Reshaping a minibinder against an archaeal helix-turn-helix protein

The most distinctive residue of this site is a leucine at the very end of the target chain, a hydrophobic side chain on a short tail just beyond a helix. The target is an HTH domain-containing protein from a Candidatus Bathyarchaeota archaeon, and the sequence used may be just one domain of it. The binder is a 93-residue minibinder. Every structure here is modelled, and each effect comes from a computed assessment of the interface rather than a measurement.

Target sequence: MYILRLSDLEKYILRTLSSSDKPLTCIEIARKLGIDGRKIAGKLRALKRLNYVIESDKKYSITHRGRDALLDL

Starting binder: SPFYTPEERRRLVELLEKVKALVAEAREKKPERYDAYFKVALIMSDLIVEGASEEGLKALEEAIKNVGDNPELTKIAEEFLKIAIEARKRKLQ

Predicted starting complex, target first:
């Protein structure tokens, strides 16, 4: 079985969502990380496809699968 | 060159797997403790991947203070911390 590895930016996004008390928009994530929102948007689409985040009303939150992915080496 | 010896890395990974099991257990049985236990596991994972920076070791030490309700988790994380500190000392000779 082959496990996909997270890029550094994907890890930062998941960590930001994991430490947040509430779902965050792409712009809020970008602001917290100091990174271009277009790069964040692209990574959020990839993370959503993997079911590591869920999107509701343009806000994102981490799933348990996303938290588990953060712990994988 | 790798930060940890193969033996160090094997033991650190083994300890992380034990903590991950405790985190999974907390998710179901102690949801109010899950965030604190997850944070310990996350810092341990980062220390394996990135090596034992001074900042990472301090972060683990602080996170351990917040899991005193779980002696088993505390013992595992403290063993991890000891090994990571020894690895850093060796690297900084």
């Amino acid at each position: 079985m082959y496990i996909l590895r997270l890029s550094d930016l994907e890890k930062y996004i998941l960590r930001t969502l994991s430490s947040s008390d509430k779902p965050l928009t792409c712009i809020e994530i970008a602001r917290k990380l100091g990174i271009d929102g277009r790069k964040i948007a692209g990574k959020l689409r990839a993370l959503k496809r993997l079911n590591y985040v869920i999107e509701s009303d343009k806000k994102y939150s981490i799933t348990h699968r996303g938290r588990d992915a953060l712990l994988d080496l | 060159s790798p930060f940890y010896t193969p033996e160090e890395r094997r033991r650190l990974v083994e300890l992380l797997e034990k903590v991950k099991a405790l985190v999974a257990e907390a998710r179901e049985k102690k949801p109010e403790r899950y965030d604190a236990y997850f944070k310990v596991a996350l810092i341990m994972s980062d220390l394996i991947v990135e090596g034992a920076s001074e900042e990472g070791l301090k972060a683990l030490e602080e996170a351990i203070k917040n899991v005193g309700d779980n002696p088993e988790l505390t013992k595992i994380a403290e063993e991890f911390l000891k090994i990571a500190i020894e690895a850093r000392k060796r690297k900084l000779q």

The target's tail, Asp72 and Leu73, follows a helix carrying His64, Arg67, Asp68, Leu70 and Leu71. The starting binder covers the leucines with side chains from its first and second helices. Around them, its Lys20, Arg27, Asp35 and Asp46 form salt bridges with the target's Asp72, Asp68, Arg67 and Arg15, respectively. Each candidate is made from, and compared with, the best design so far, which I call the template. Edited residues always belong to the binder.

1. The first candidate changes Ile48 to Arg, in the second helix, where the isoleucine packs against the target's Leu73. Predicted binding is weaker, and the template stays. The arginine finds no lasting partner, and the binder's Val13 and Leu16 also lose Leu73, although its Lys20 gains a hydrogen bond to the backbone of the target's Leu71. Ile48 probably helps hold the terminal leucine in a shared hydrophobic cradle, a job that suits a flexible, charged side chain poorly.

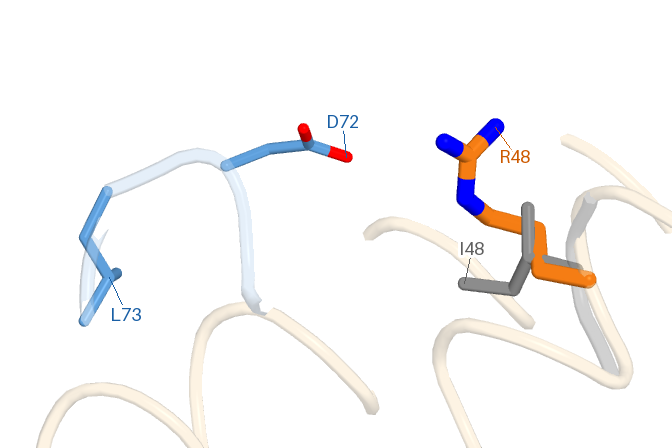
Ile48 to Arg beside the target's Asp72 and Leu73, with the old side chain in gray, the new one in orange and target residues in blue. The close-ups each come from a single predicted structure, whose polar contacts are dashed; the text follows the consensus of the predictions, so the two can differ.

2. Two edits come together, Arg27 to Lys and Ser45 to Ala. Arg27, in the first helix, rests on the target's His64 and pairs with Asp68, while Ser45, in the second, only grazes the stretch from Leu70 to Leu73. Predicted binding is essentially unchanged, so neither edit is kept. Lysine preserves both the packing and the salt bridge, and alanine brushes Leu71 and Leu73. A long cation and a small neutral residue seem to suffice at these respective positions.

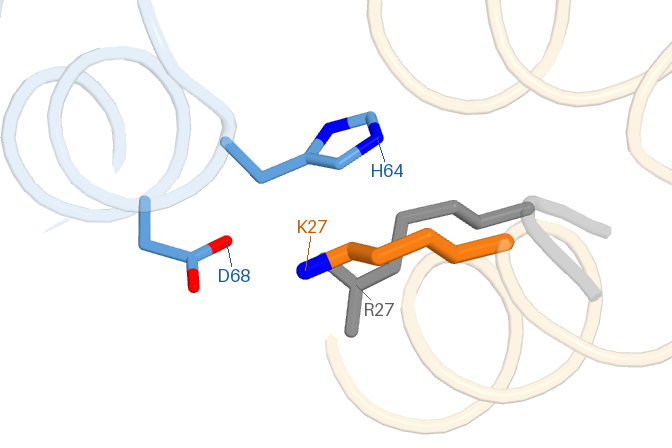
Arg27 to Lys, shown with the target's His64 and Asp68.

3. Next are Leu16 to Tyr in the first helix and Ala41 to Leu in the second. Leu16 lies against the target's Leu73, and Ala41 against Leu71. Predicted binding is far weaker, and the candidate has no reliable placement on the target. Both edits add bulk beside the leucines, so crowding is plausible, but the pair cannot tell us which is responsible.

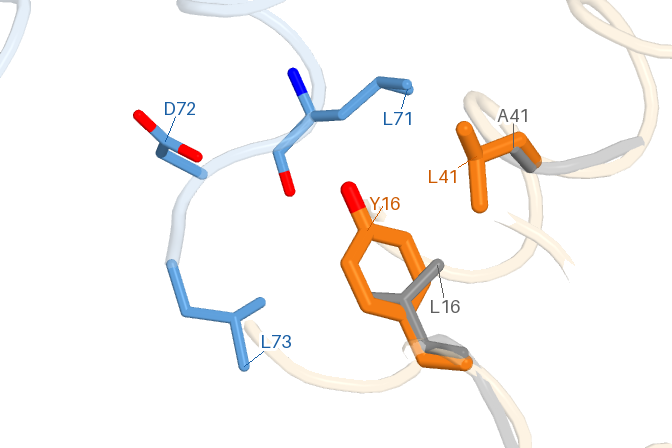
Leu16 to Tyr and Ala41 to Leu, laid onto the template's pose near the target's Leu71, Asp72 and Leu73.

4. This candidate combines Tyr34 to Glu with Phe38 to Leu, both in the second helix. Tyr34 leans on the target's Arg67, and Phe38 spans Arg67, Leu70 and Leu71. The result is much weaker predicted binding, with no dependable model of the complex. Glutamate could in principle pair with the arginine, but removing both rings may take away too much packing surface. Their separate effects are unresolved.

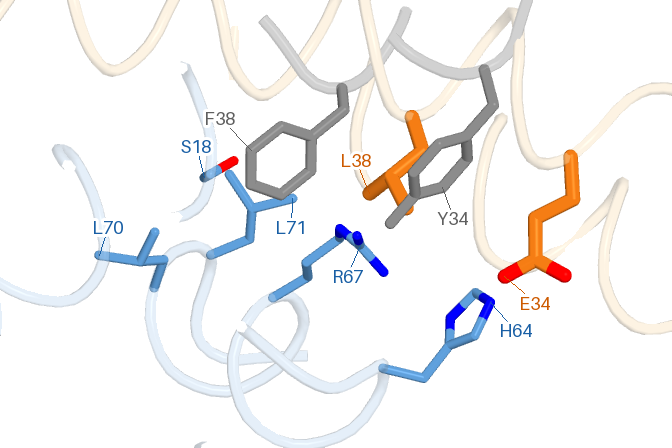
Tyr34 to Glu and Phe38 to Leu, with the target's Arg67, Leu70 and Leu71 among the residues drawn.

5. Ala41 to Val is made alone, replacing the methyl group that touches the target's Leu71. Predicted binding is far weaker, and the binder's position becomes uncertain. Valine is only modestly larger, which suggests that the helix sits too close to Leu71 to admit a branched side chain. Such a tight fit could also account for candidate 3 without implicating its tyrosine.

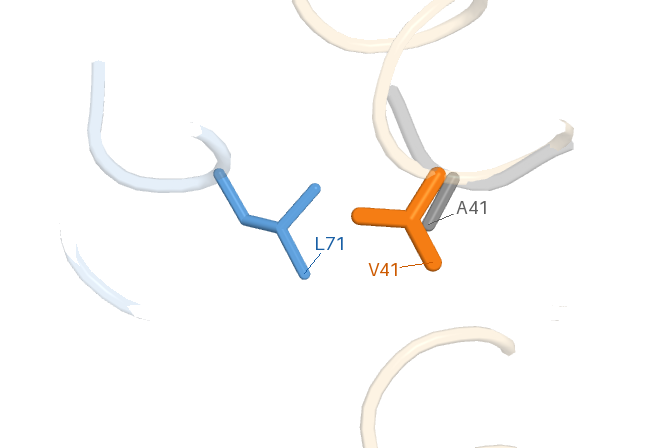
Ala41 to Val, superimposed on the template's pose beside the target's Leu71.

6. Ser45 to Asp alters the residue that lightly touches the target's Leu70, Leu71, Asp72 and Leu73. Here predicted binding is much weaker, and no trustworthy pose emerges. Since alanine is tolerated in candidate 2, loss of the hydroxyl is an unlikely cause. More probably, a carboxylate is costly to bury among leucines and is repelled by Asp72 and the target's free C terminus.

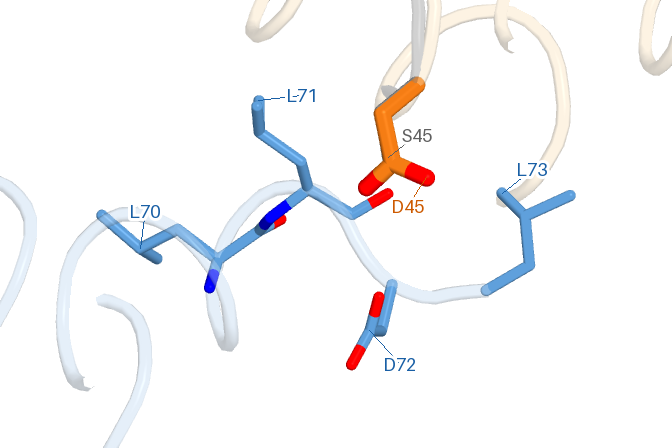
Ser45 to Asp, placed on the template's pose next to the target's Leu70 through Leu73.

7. Phe38 to Met is a single edit to the ring lying across the target's Arg67, Leu70 and Leu71. The candidate's predicted binding is far weaker, and it cannot be docked with confidence. Methionine is hydrophobic and of comparable length, so those properties alone seem insufficient. The broad, rigid face of phenylalanine is probably what fits this patch.

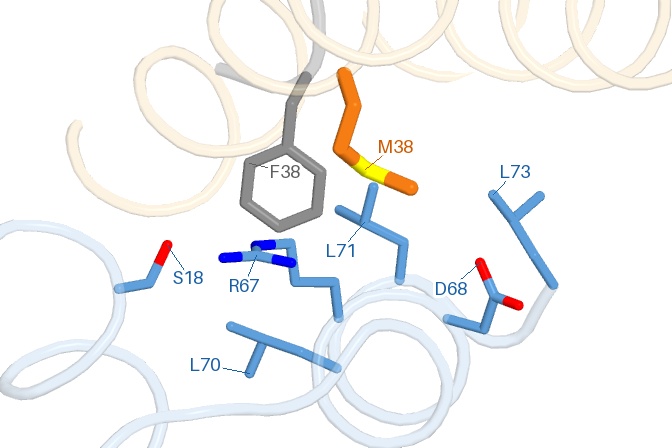
Phe38 to Met amid target residues including Arg67, Leu70 and Leu71.

8. Ala41 to His puts an imidazole where the alanine meets the target's Leu71. Predicted binding comes out far weaker, without a credible arrangement of the two chains. Histidine differs from valine in shape and polarity, but both are larger than alanine, making lack of room the simplest common explanation.

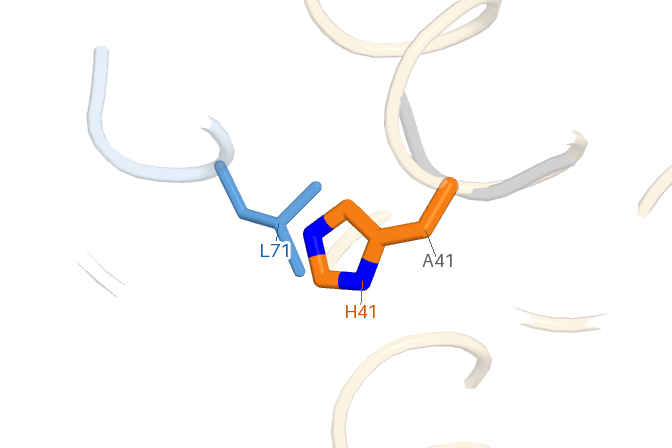
Ala41 to His, overlaid on the template's pose with the target's Leu71.

9. Phe38 to Lys is paired with Leu42 to Trp, one helical turn along. Both original residues cover the target's Leu70 and Leu71, and Phe38 also reaches Arg67. Predicted binding is much weaker, and the modelled complex is unreliable. Lysine removes the ring and brings a positive charge toward Arg67, which could be enough by itself, so we learn little about tryptophan at position 42.

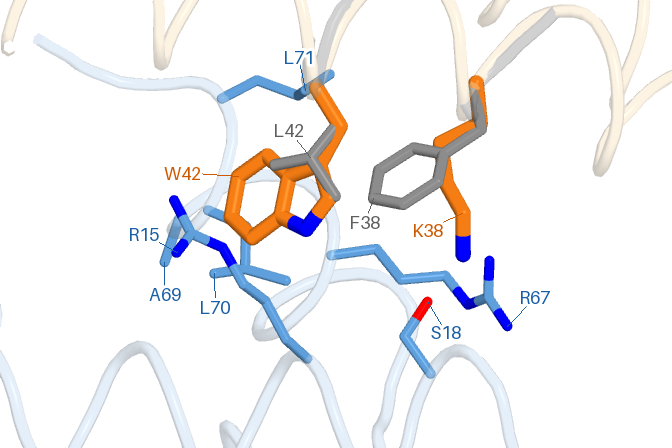
Phe38 to Lys and Leu42 to Trp, laid onto the template's pose near the target's Arg15, Arg67, Leu70 and Leu71.

10. The edits here are Tyr34 to Phe, at the contact with the target's Arg67, and Phe38 to Ile, over Arg67, Leu70 and Leu71. With both in place, predicted binding is far weaker and no convincing pose remains. Position 34 loses only a hydroxyl, whereas position 38 loses its ring. Given the methionine result I suspect the isoleucine, although this candidate does not isolate it.

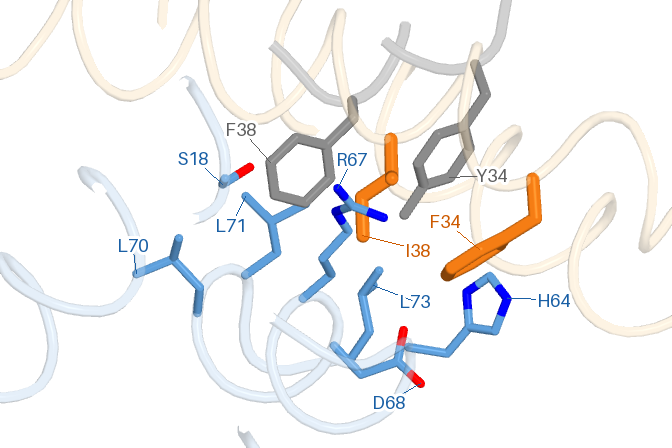
Tyr34 to Phe and Phe38 to Ile, facing target residues that include Arg67, Leu70 and Leu71.

11. Leu16 to Phe is combined with Tyr34 to Asn, changing residues that pack on the target's Leu73 and Arg67, respectively. Predicted binding is stronger, and this candidate becomes the template. Phe16 reaches Leu71 as well as Leu73, and Asn34 hydrogen bonds to Arg67. Elsewhere in the binder, Arg27 gains a hydrogen bond to His64, while Val13 loses Leu73 and Lys20 loses its salt bridge with Asp72. Wider coverage of the leucines and a polar partner for the arginine may both help, but neither edit can take the credit alone. Position 34 evidently need not be aromatic in this setting.

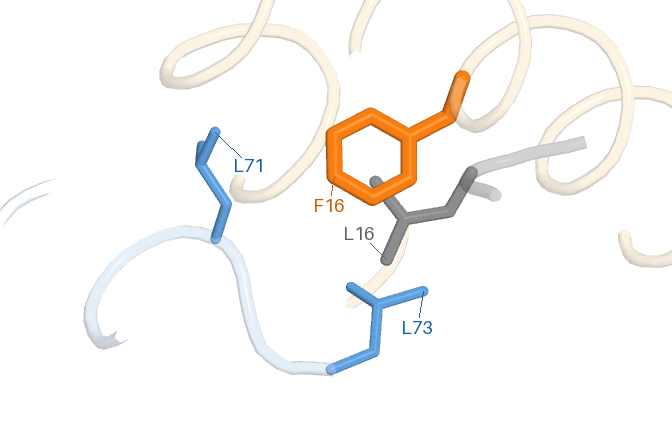
Leu16 to Phe, shown with the target's Leu71 and Leu73.

12. Ala24 to Arg changes a position in the first helix that has no consistent contact with the target. This gives stronger predicted binding, and the arginine is carried forward. It makes only a glancing contact with the target's Asp68. Extra positive charge near that carboxylate may be favorable, but no salt bridge appears, and the contacts do not really explain the gain.

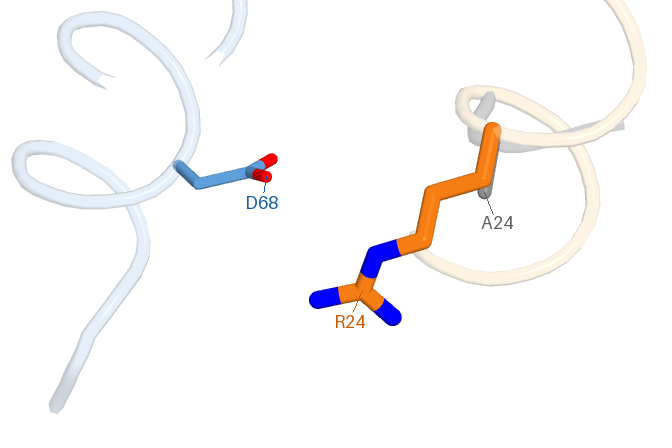
Ala24 to Arg near the target's Asp68.

13. Val49 to Lys replaces a residue in the second helix that just skims the target's Leu73. Predicted binding is stronger, and the edit joins the template. Lys49 packs against Leu73 and hydrogen bonds to the backbone of Asp72, and the binder's Val13 regains its contact with Leu73. Lysine offers a hydrocarbon stem for the leucine and an amine for the backbone, which probably steadies the tail enough to outweigh the like charge of the target's nearby Lys11.

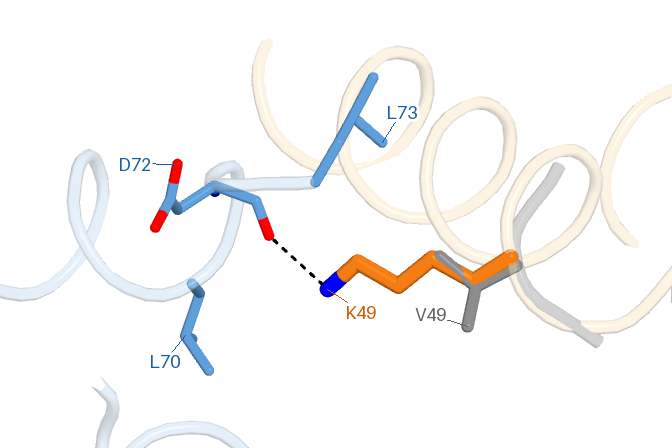
Val49 to Lys alongside the target's Leu70, Asp72 and Leu73.

14. Phe38 to Met is now made on the updated template, where the ring still covers the target's Arg67, Leu70 and Leu71. Predicted binding is far weaker, so phenylalanine stays. This time there is a pose to inspect, and methionine keeps Leu70 and Leu71 but misses Arg67. The binder also loses the packing of Val13 on Leu73 and of Ala41 on Leu71, along with the hydrogen bond from Arg27 to the His64 backbone. Such scattered losses suggest that the ring helps seat the whole binder.

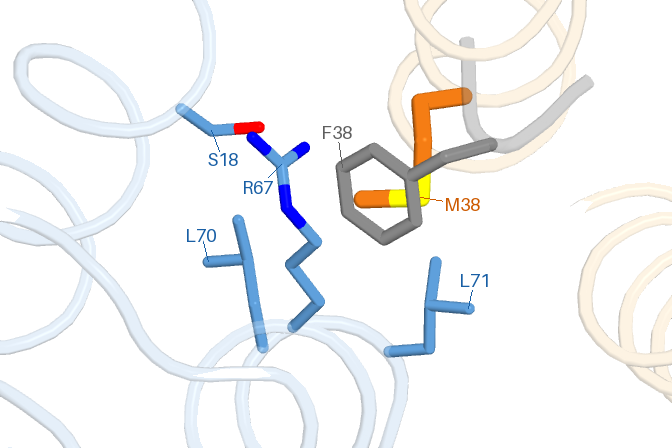
Phe38 to Met, drawn with the target's Ser18, Arg67, Leu70 and Leu71.

15. This candidate carries Arg27 to Leu and Ala41 to Trp. Arg27 packs on the target's His64, hydrogen bonds to its backbone and pairs with Asp68, while Ala41 touches Leu71. Much weaker predicted binding follows, with no well-defined complex. Leucine cannot make the polar contacts, and tryptophan is very large for a position that seems not to admit valine. Either could contribute, so the need for a cation at position 27 remains untested in isolation.

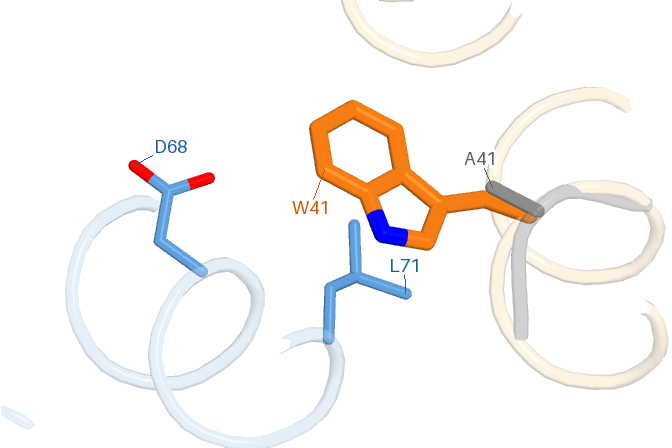
Ala41 to Trp, set onto the template's pose by the target's Asp68 and Leu71.

16. Asp35 to Asn neutralizes the residue in the second helix that forms a salt bridge with the target's Arg67. Predicted binding is about the same, and the template keeps its aspartate. Asparagine hydrogen bonds to Arg67 instead, while the binder's Phe38 picks up the target's Ser18 and its Arg27 loses the hydrogen bond to His64. A polar partner appears to be enough here, even without the charge.

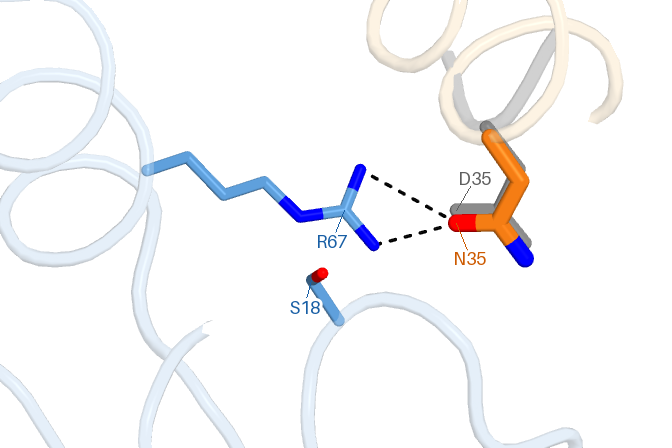
Asp35 to Asn with the target's Ser18 and Arg67.

17. Val13 to Ser changes a residue in the first helix that packs against the target's Leu73. Predicted binding is far weaker, and the edit is dropped. Serine makes no lasting target contact, and the binder's Lys49 loses its hydrogen bond to the Asp72 backbone. A smaller, polar side chain probably opens the cradle and loosens the tail. Since candidate 11 improves while losing this same Leu73 contact, valine may also matter for the binder's own packing.

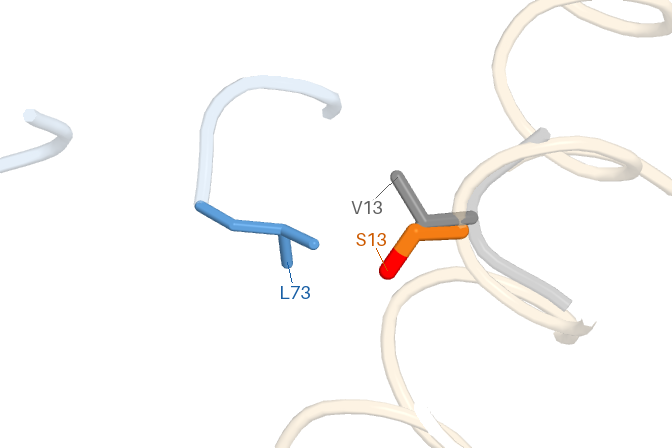
Val13 to Ser next to the target's Leu73.

The best design overall is candidate 13, which carries Leu16 to Phe, Ala24 to Arg, Tyr34 to Asn and Val49 to Lys. Its predicted binding is far stronger than that of the starting binder, and its interface is modelled with confidence, although the Asn34 hydrogen bond seen in candidate 11 is not among its steady contacts.

Final binder: SPFYTPEERRRLVELFEKVKALVREAREKKPERNDAYFKVALIMSDLIKEGASEEGLKALEEAIKNVGDNPELTKIAEEFLKIAIEARKRKLQ

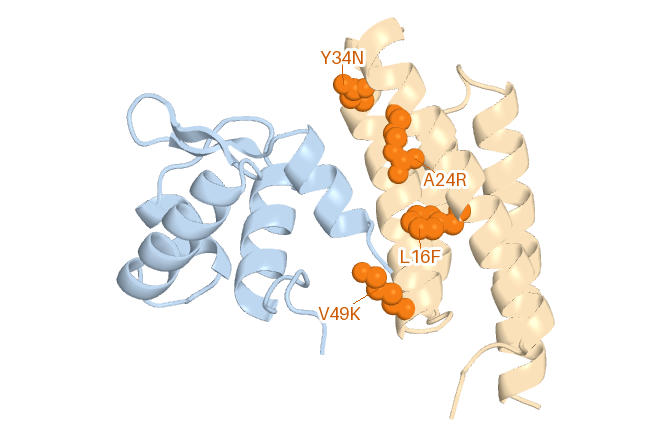
The whole final complex, with the target in pale blue, the binder in pale orange and the side chains that differ from the start as orange spheres.

Against this target, the predictions favor close hydrophobic coverage of Leu70, Leu71 and Leu73. On the binder, that means phenylalanine at position 38, alanine at 41 and a small, neutral residue at 45, with Leu42 also covering Leu71. The terminal leucine is best enclosed by Val13, Ile48 and the stem of Lys49, whose reach extends to the target's backbone. Phe16 spans Leu71 and Leu73, though its benefit is seen only together with Asn34.

At the rim, the predictions accept arginine or lysine at position 27 facing the target's Asp68, favor arginine at 24, and allow aspartate or asparagine at 35 facing Arg67. The binder's Asp46 pairs with the target's Arg15 but is never varied. The edits to avoid are those that enlarge Ala41, remove the ring of Phe38, put an acid at 45, or trade the hydrophobic residues at 13 and 48 for polar or charged ones.